# Tuning a helical minibinder against an SCP2 domain

The starting design is a 64-residue minibinder with four helices, and its second helix lies across a largely hydrophobic face of the target, an SCP2 sterol-binding domain-containing protein from a Chloroflexota bacterium. All structures and binding effects here are computed from models, not measured.

Target sequence: MPRVSSVAEVFAAMPQVFVPENAAGVNAVLQFDISGEGGGQWNVTVADKQVKVAEGAAASPTMVLAIAAGDYLAMINGESNPMNLFMQGKIKLTGDMQMALKMQSMFKMA

Starting binder: DLASFLKSQVRSLPSPEQRKALVIILKMGGYRYFKREFYGEDSEEAEEIIEEIKSELVEEVENE

This is the structural model for those sequences.
């Protein structure tokens, strides 16, 4: 399992792991608000079976995920218990949960 | 087993939105922690089991 060393690295990899075959009819924007040192804002747009990753806030995101950079990397790397992060209120997820759930099948995340 | 454990944790949340949120978070990369805890690091056999668990959890919450 490759370890990720920065938040930006995760977002740079998203176009490489996108699965267009699973994205038919989808038009959605995922907003990621990553706080703290090494964080930032990224938005991920899926439309017309294509993906676009950009820095910054989207005008009308379908879903917003908020988490601190350290917690995000620790979760992605399997170093922190995501259940504990969620129950402690360290991960905030708002918006269209149904669409967000569907979009998770569109990326080959390990 | 891991499937039963994760299903019980999802079911324990009081609202459909919270249950969906947890499943989204687990799919995003959160299974790595539990895969390591239950199967050990880099088990290829666990990859197939984890993919089945992901599908089962989505089915559990998607129509709520």
């Amino acid at each position: 399992m490759p370890r990720v060393s920065s938040v930006a690295e995760v977002f740079a990899a998203m176009p490489q792991v996108f699965v267009p075959e699973n994205a038919a009819g989808v038009n959605a924007v995922l907003q990621f608000d990553i706080s703290g040192e090494g964080g930032g804002q990224w938005n991920v747009t899926v439309a017309d079976k294509q993906v676009k990753v950009a820095e910054g806030a989207a005008a009308s995101p379908t879903m917003v995920l908020a988490i601190a950079a350290g917690d995000y990397l620790a979760m992605i790397n399997g170093e922190s218990n995501p259940m504990n992060l969620f129950m402690q209120g360290k991960i905030k997820l708002t918006g269209d949960m149904q669409m967000a759930l569907k979009m998770q099948s569109m990326f080959k995340m390990a | 087993d891991l499937a039963s454990f994760l299903k019980s944790q999802v079911r324990s949340l009081p609202s459909p939105e919270q249950r969906k949120a947890l499943v989204i978070i687990l799919k995003m990369g959160g299974y790595r922690y539990f895969k390591r805890e239950f199967y050990g690091e880099d088990s290829e056999e666990a990859e197939e089991i984890i993919e089945e668990i992901k599908s089962e959890l989505v089915e559990e919450v998607e129509n709520e």

On helix 2, binder Ala21, Leu22, Ile24 and Ile25 cover target residues including Met83, Phe86, Leu93, Met97 and Leu101. Helix 3 meets the target's 76–82 stretch, and helix 4 reaches target Gln98 and Leu101. Each trial alters the binder and is compared with the baseline, the best design so far.

1. Problem: What does Tyr33→Phe do in helix 3, where the tyrosine rests on target Gly78, Ser80, Asn81 and Pro82? Solution: Predicted affinity is essentially unchanged, and the baseline stays. Phenylalanine keeps all four contacts, suggesting that the ring matters more than its hydroxyl.

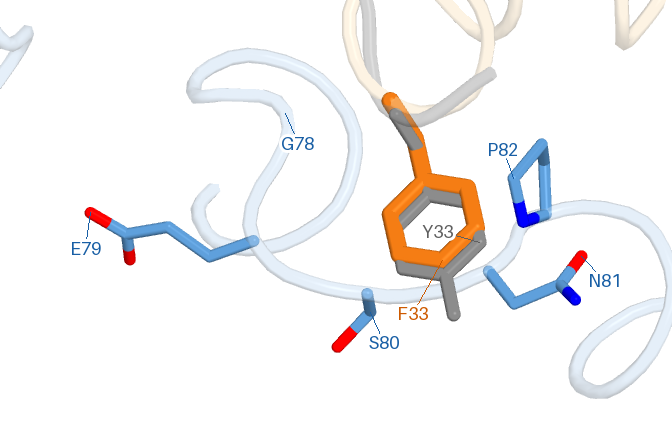
Tyr33→Phe beside target Gly78 and Ser80 to Pro82, with the old side chain gray, the new one orange and target residues blue. Here and below, any dashes link polar atoms that lie close in one sampled model; the text goes by what most predictions agree on, which may be fewer bonds.

2. Problem: What follows from Gly29→Val with Arg32→Val? The loop glycine grazes target Met75, Ile76 and Ala110, while the helix 3 arginine touches target Met1, Asn77 and Ala110 and hydrogen-bonds to Ile76's backbone. Solution: The variant ranks far lower and is dropped. It has no reliably modelled placement. Valine cannot make the arginine's side-chain hydrogen bond and may crowd the loop, but either substitution could be responsible.

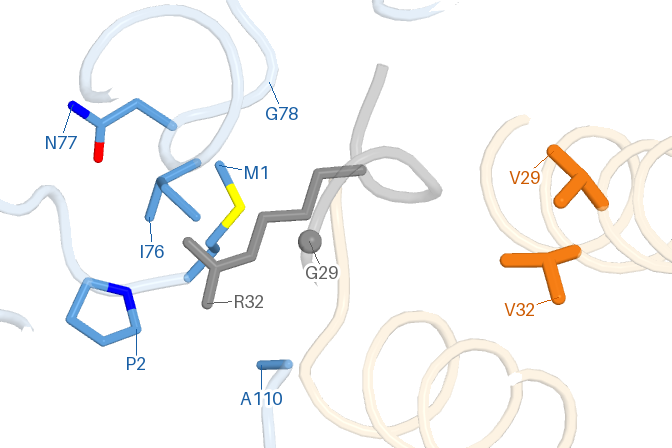
Arg32→Val and Gly29→Val, overlaid on the earlier pose near target Met1, Ile76, Asn77 and Ala110.

3. Problem: How does Leu22→Ile fare in helix 2, where leucine lies against target Met83 and Phe86? Solution: It ranks about level and is not kept. Isoleucine reaches the same pair, so this greasy patch seems indifferent to where the side chain branches.

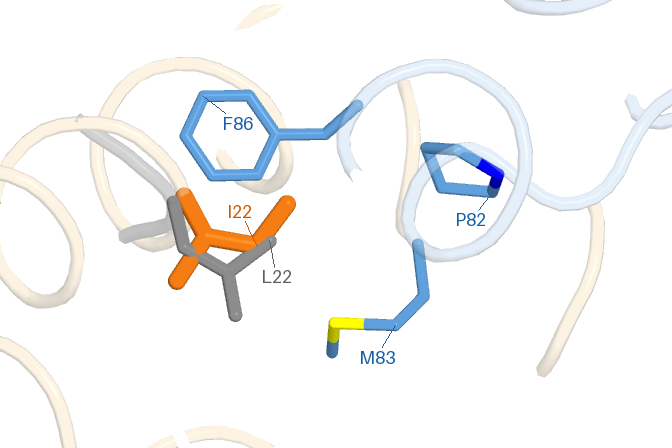
Leu22→Ile next to target Met83 and Phe86.

4. Problem: What about Ile25→Leu, a helix 2 position touching target Phe86 and Ile91? Solution: Predicted binding holds steady, as does the baseline. Leucine adds target Met75 and Leu93, but binder Leu22, Tyr33 and Val61 each give up a contact, which may cancel the gain.

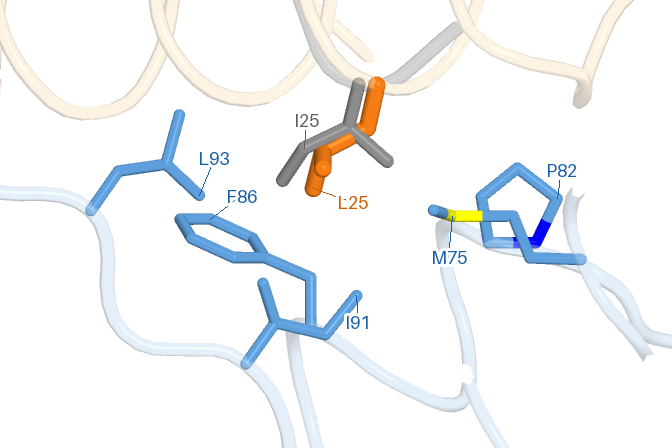
Ile25→Leu among target Met75, Phe86, Ile91 and Leu93.

5. Problem: What happens with Lys20→Phe and Glu62→Lys? The helix 2 lysine lies along target Met97 and Gln98, and the helix 4 glutamate forms a backbone hydrogen bond with Gln98. Solution: The pair is expected to reduce affinity and is set aside. Phe20 adds target Leu101, but Lys62 has no lasting contact, and binder Glu17, Val23 and Ile24 each lose one. The missing hydrogen bond or the bulky ring could explain the drop.

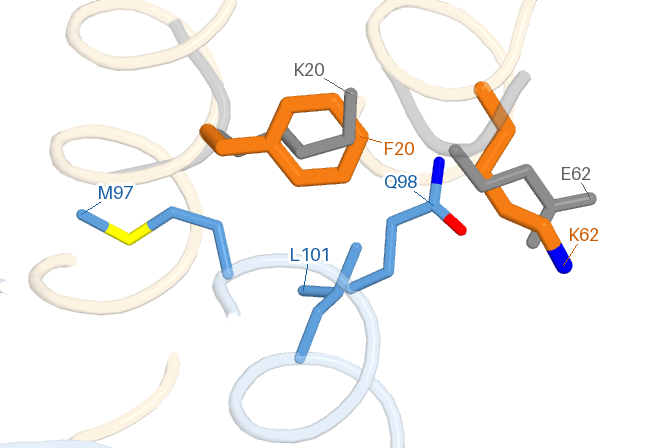
Lys20→Phe and Glu62→Lys around target Met97, Gln98 and Leu101.

6. Problem: Does Tyr31→Arg matter, given that this helix 3 tyrosine has no consistent target contact? Solution: Predicted affinity rises, and the variant becomes the baseline. Arg31 brushes target Ala110, while binder Leu26 gains target Met83 and binder Met28 gains target Met75, although some other contacts disappear. Ala110 ends the target chain as modelled, so attraction to its carboxylate is one possible reason.

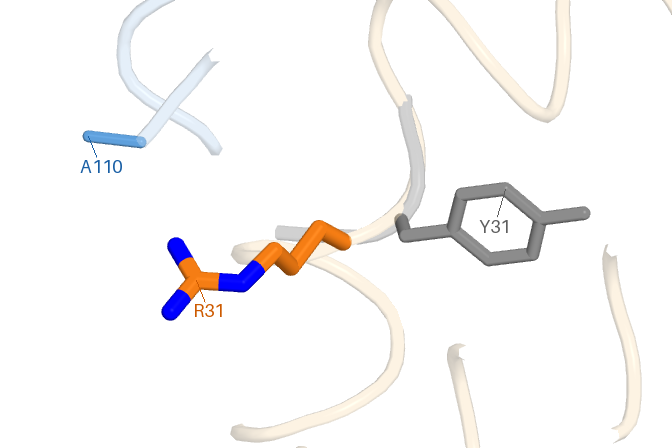
Tyr31→Arg near target Ala110.

7. Problem: What comes of Gln9→Val with Lys20→Leu? Gln9, in helix 1, touches target Met83, and Lys20 now spans target Met97, Gln98 and Leu101. Solution: Predicted binding is much weaker, so both are discarded. Val9 keeps Met83, but Leu20 retains only Met97. Lysine's long, flexible chain and charged tip may suit this partly polar edge, though the valine could also be costly.

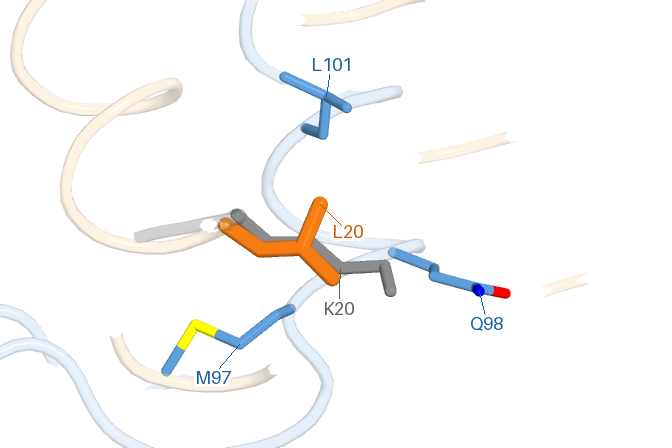
Lys20→Leu with target Met97, Gln98 and Leu101.

8. Problem: What is the effect of Phe38→Trp in helix 3 and Lys54→Leu in helix 4, where neither original residue steadily touches the target? Solution: Together they are predicted to strengthen binding, and both join the baseline. Neither new residue makes steady target contact, and binder Arg32 merely trades packing on target Met1 for Ala110. The contacts do not explain the gain, though better packing within the binder might.

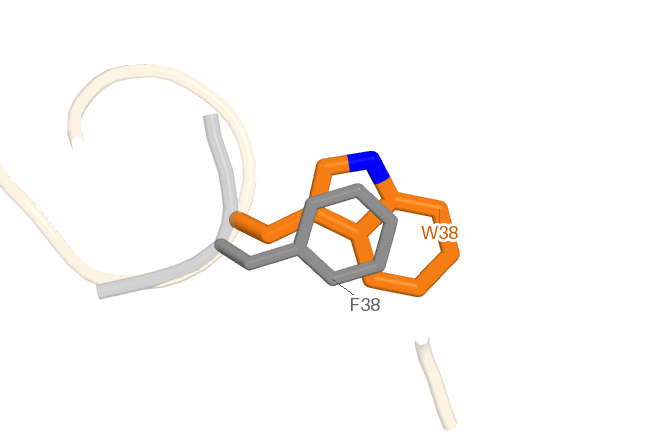
Phe38→Trp, with no target residue close enough to draw.

9. Problem: How do Arg32→Lys and Glu62→Val compare with the baseline? Arg32 now hydrogen-bonds to the backbones of target Met1 and Ile76 and touches Asn77 and Ala110; Glu62 has its backbone bond with target Gln98. Solution: The ranking hardly moves, and neither is adopted. Lys32 keeps the Met1 bond and Asn77 contact, while Val62 preserves the Gln98 bond and adds target Leu101. A long, positive hydrogen-bond donor may be enough at 32.

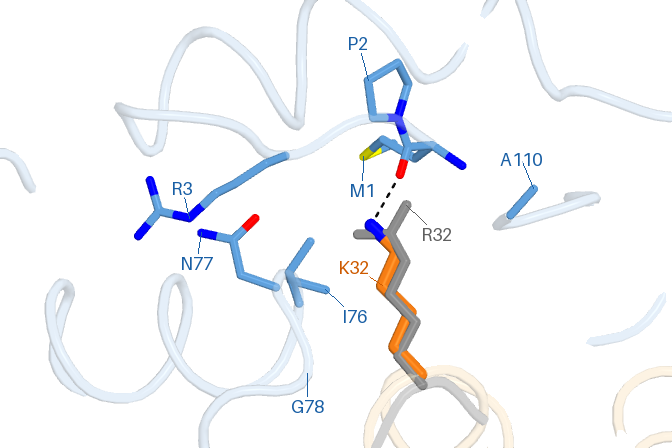
Arg32→Lys among target Met1, Ile76, Asn77 and Ala110.

10. Problem: What does Gly29→Met do alone, in the loop where glycine now skims target Met75 and Pro82? Solution: Predicted affinity falls, leaving the baseline in place. Met29 reaches target Tyr72, Met75 and Ile76, but binder Met28 shifts from target Met75 to target Phe32. A large side chain probably disturbs the fit of this turn, despite its added contacts.

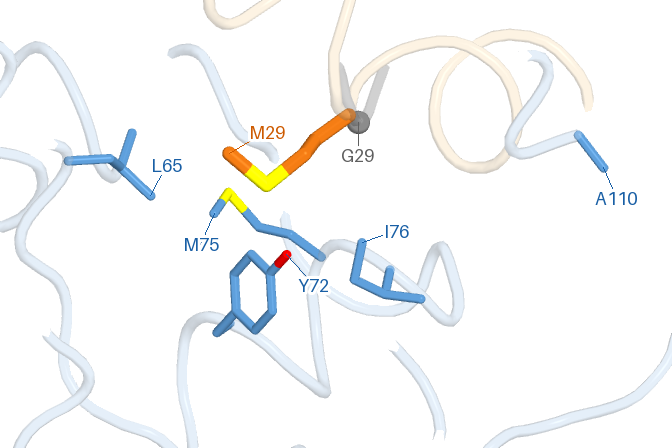
Gly29→Met facing target Tyr72, Met75 and Ile76.

11. Problem: What about Glu17→Gln with Phe34→Val? The helix 2 glutamate touches target Met97, and the helix 3 phenylalanine touches target Pro82. Solution: Predicted binding is similar, and the baseline stands. Gln17 keeps Met97, so the charge seems dispensable. Val34 loses its hold, perhaps offset by binder Phe5 and Leu6 settling onto target Met83.

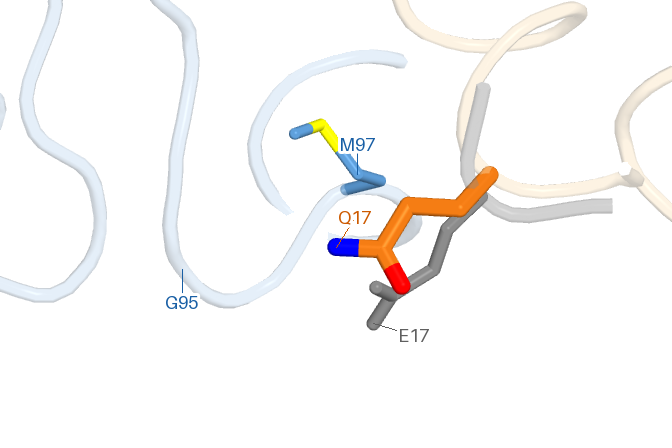
Glu17→Gln beside target Gly95 and Met97.

12. Problem: How does Gln9→Met affect the spot where helix 1 meets target Met83? Solution: It ranks much the same and is not retained. Methionine keeps Met83 and adds target Met87, but extra hydrophobic contact at this edge apparently contributes little.

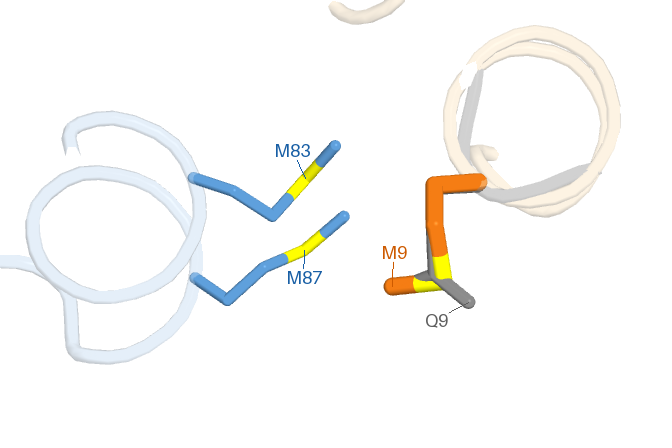
Gln9→Met with target Met83 and Met87.

13. Problem: What follows from Gly29→Ala with Lys35→Ala? The loop glycine lightly touches target Met75 and Pro82, while the helix 3 lysine has no stable target partner. Solution: Expected affinity stays level, so the baseline remains. Ala29 takes over target Met75 from binder Met28, and Ala35 stays clear of the target. The turn seems to have room for a methyl group, though methionine is too much.

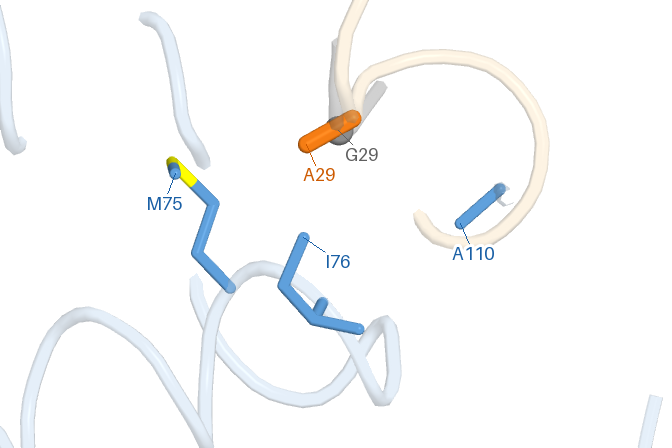
Gly29→Ala near target Met75, Ile76 and Ala110.

14. Problem: What does Glu47→Lys do at a helix 4 position without regular target contact? Solution: Predicted affinity barely changes, and the substitution is left out. The lysine also stays off the interface, which probably explains why reversing the charge matters so little.

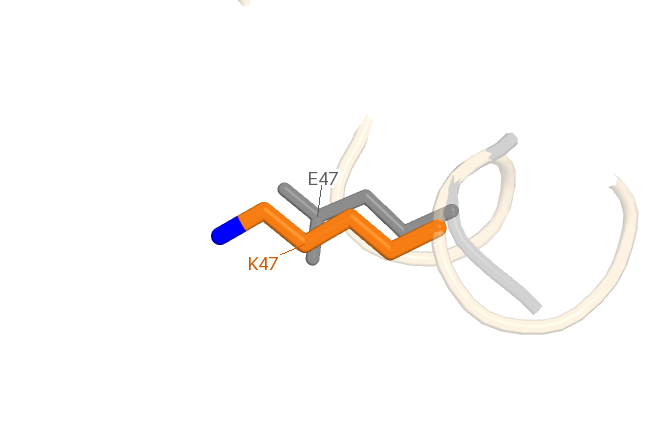
Glu47→Lys, with no target residue within drawing range.

15. Problem: What happens with Leu26→Met and Arg32→Tyr? The helix 2 leucine sits on target Met83, and Arg32 bonds to the backbones of target Met1 and Ile76 while touching Asn77 and Ala110. Solution: This pair is predicted to weaken binding and is dropped. Met26 loses Met83, and Tyr32 only grazes target Asn77, Gly78 and Ala110, making neither hydrogen bond. Both losses plausibly contribute.

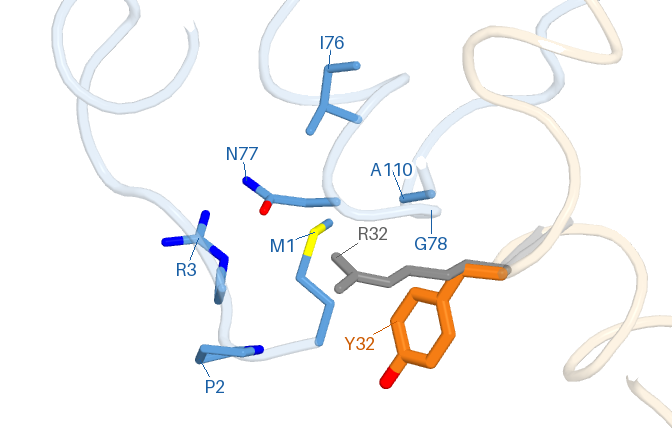
Arg32→Tyr near target Met1, Ile76, Asn77, Gly78 and Ala110.

16. Problem: How does Leu22→Ala fare against target Met83 and Phe86, the leucine's partners on helix 2? Solution: The variant ranks about even and is not carried forward. Alanine still touches both, and binder Leu13 picks up Phe86. The helix may sit close enough for a small side chain to serve.

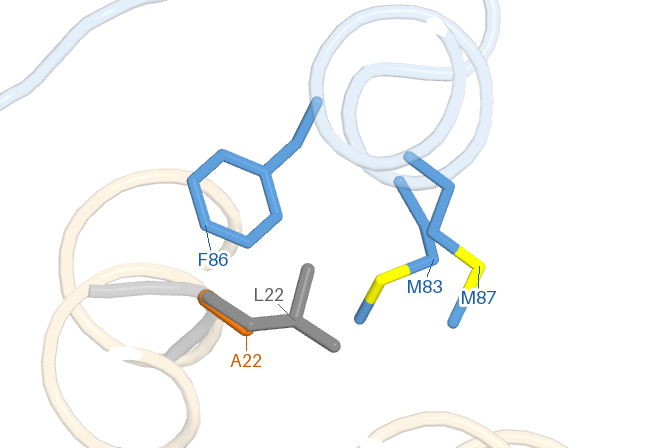
Leu22→Ala beside target Met83, Phe86 and Met87.

The best design carries Tyr31→Arg, Phe38→Trp and Lys54→Leu. It ranks far higher than the starting design, and its interface is modelled with confidence.

Final binder: DLASFLKSQVRSLPSPEQRKALVIILKMGGRRYFKREWYGEDSEEAEEIIEEILSELVEEVENE

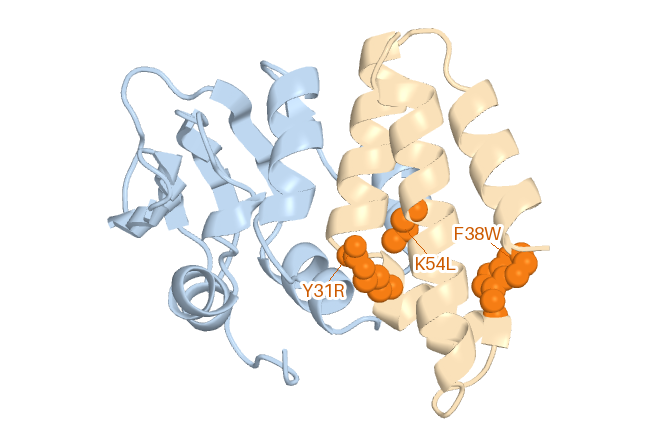
The final complex, with the target pale blue, the binder pale orange and the substituted side chains as orange spheres.

The predictions favor a hydrophobic helix 2 against this target. Binder positions 21 to 26 and 28 cover target Met75, Met83, Phe86, Ile91, Leu93, Met97 and Leu101. Ile24 reaches most widely, though it is never varied. Position 22 accepts leucine, isoleucine or alanine, and 25 accepts leucine or isoleucine.

Around that core, the models favor arginine at 31, a long positive donor at 32 for the target's backbone, an aromatic ring at 33, and glycine or alanine at 29. Lysine at 20 and the backbone bond between position 62 and target Gln98 look worth preserving, although that evidence, like the evidence for 32, comes from paired substitutions. Trp38 and Leu54 are favored together, away from the interface.

The predictions argue against bulk at 29 and, less directly, against hydrophobic replacements for Lys20 or Arg32. Added contacts alone are a poor guide to predicted affinity here.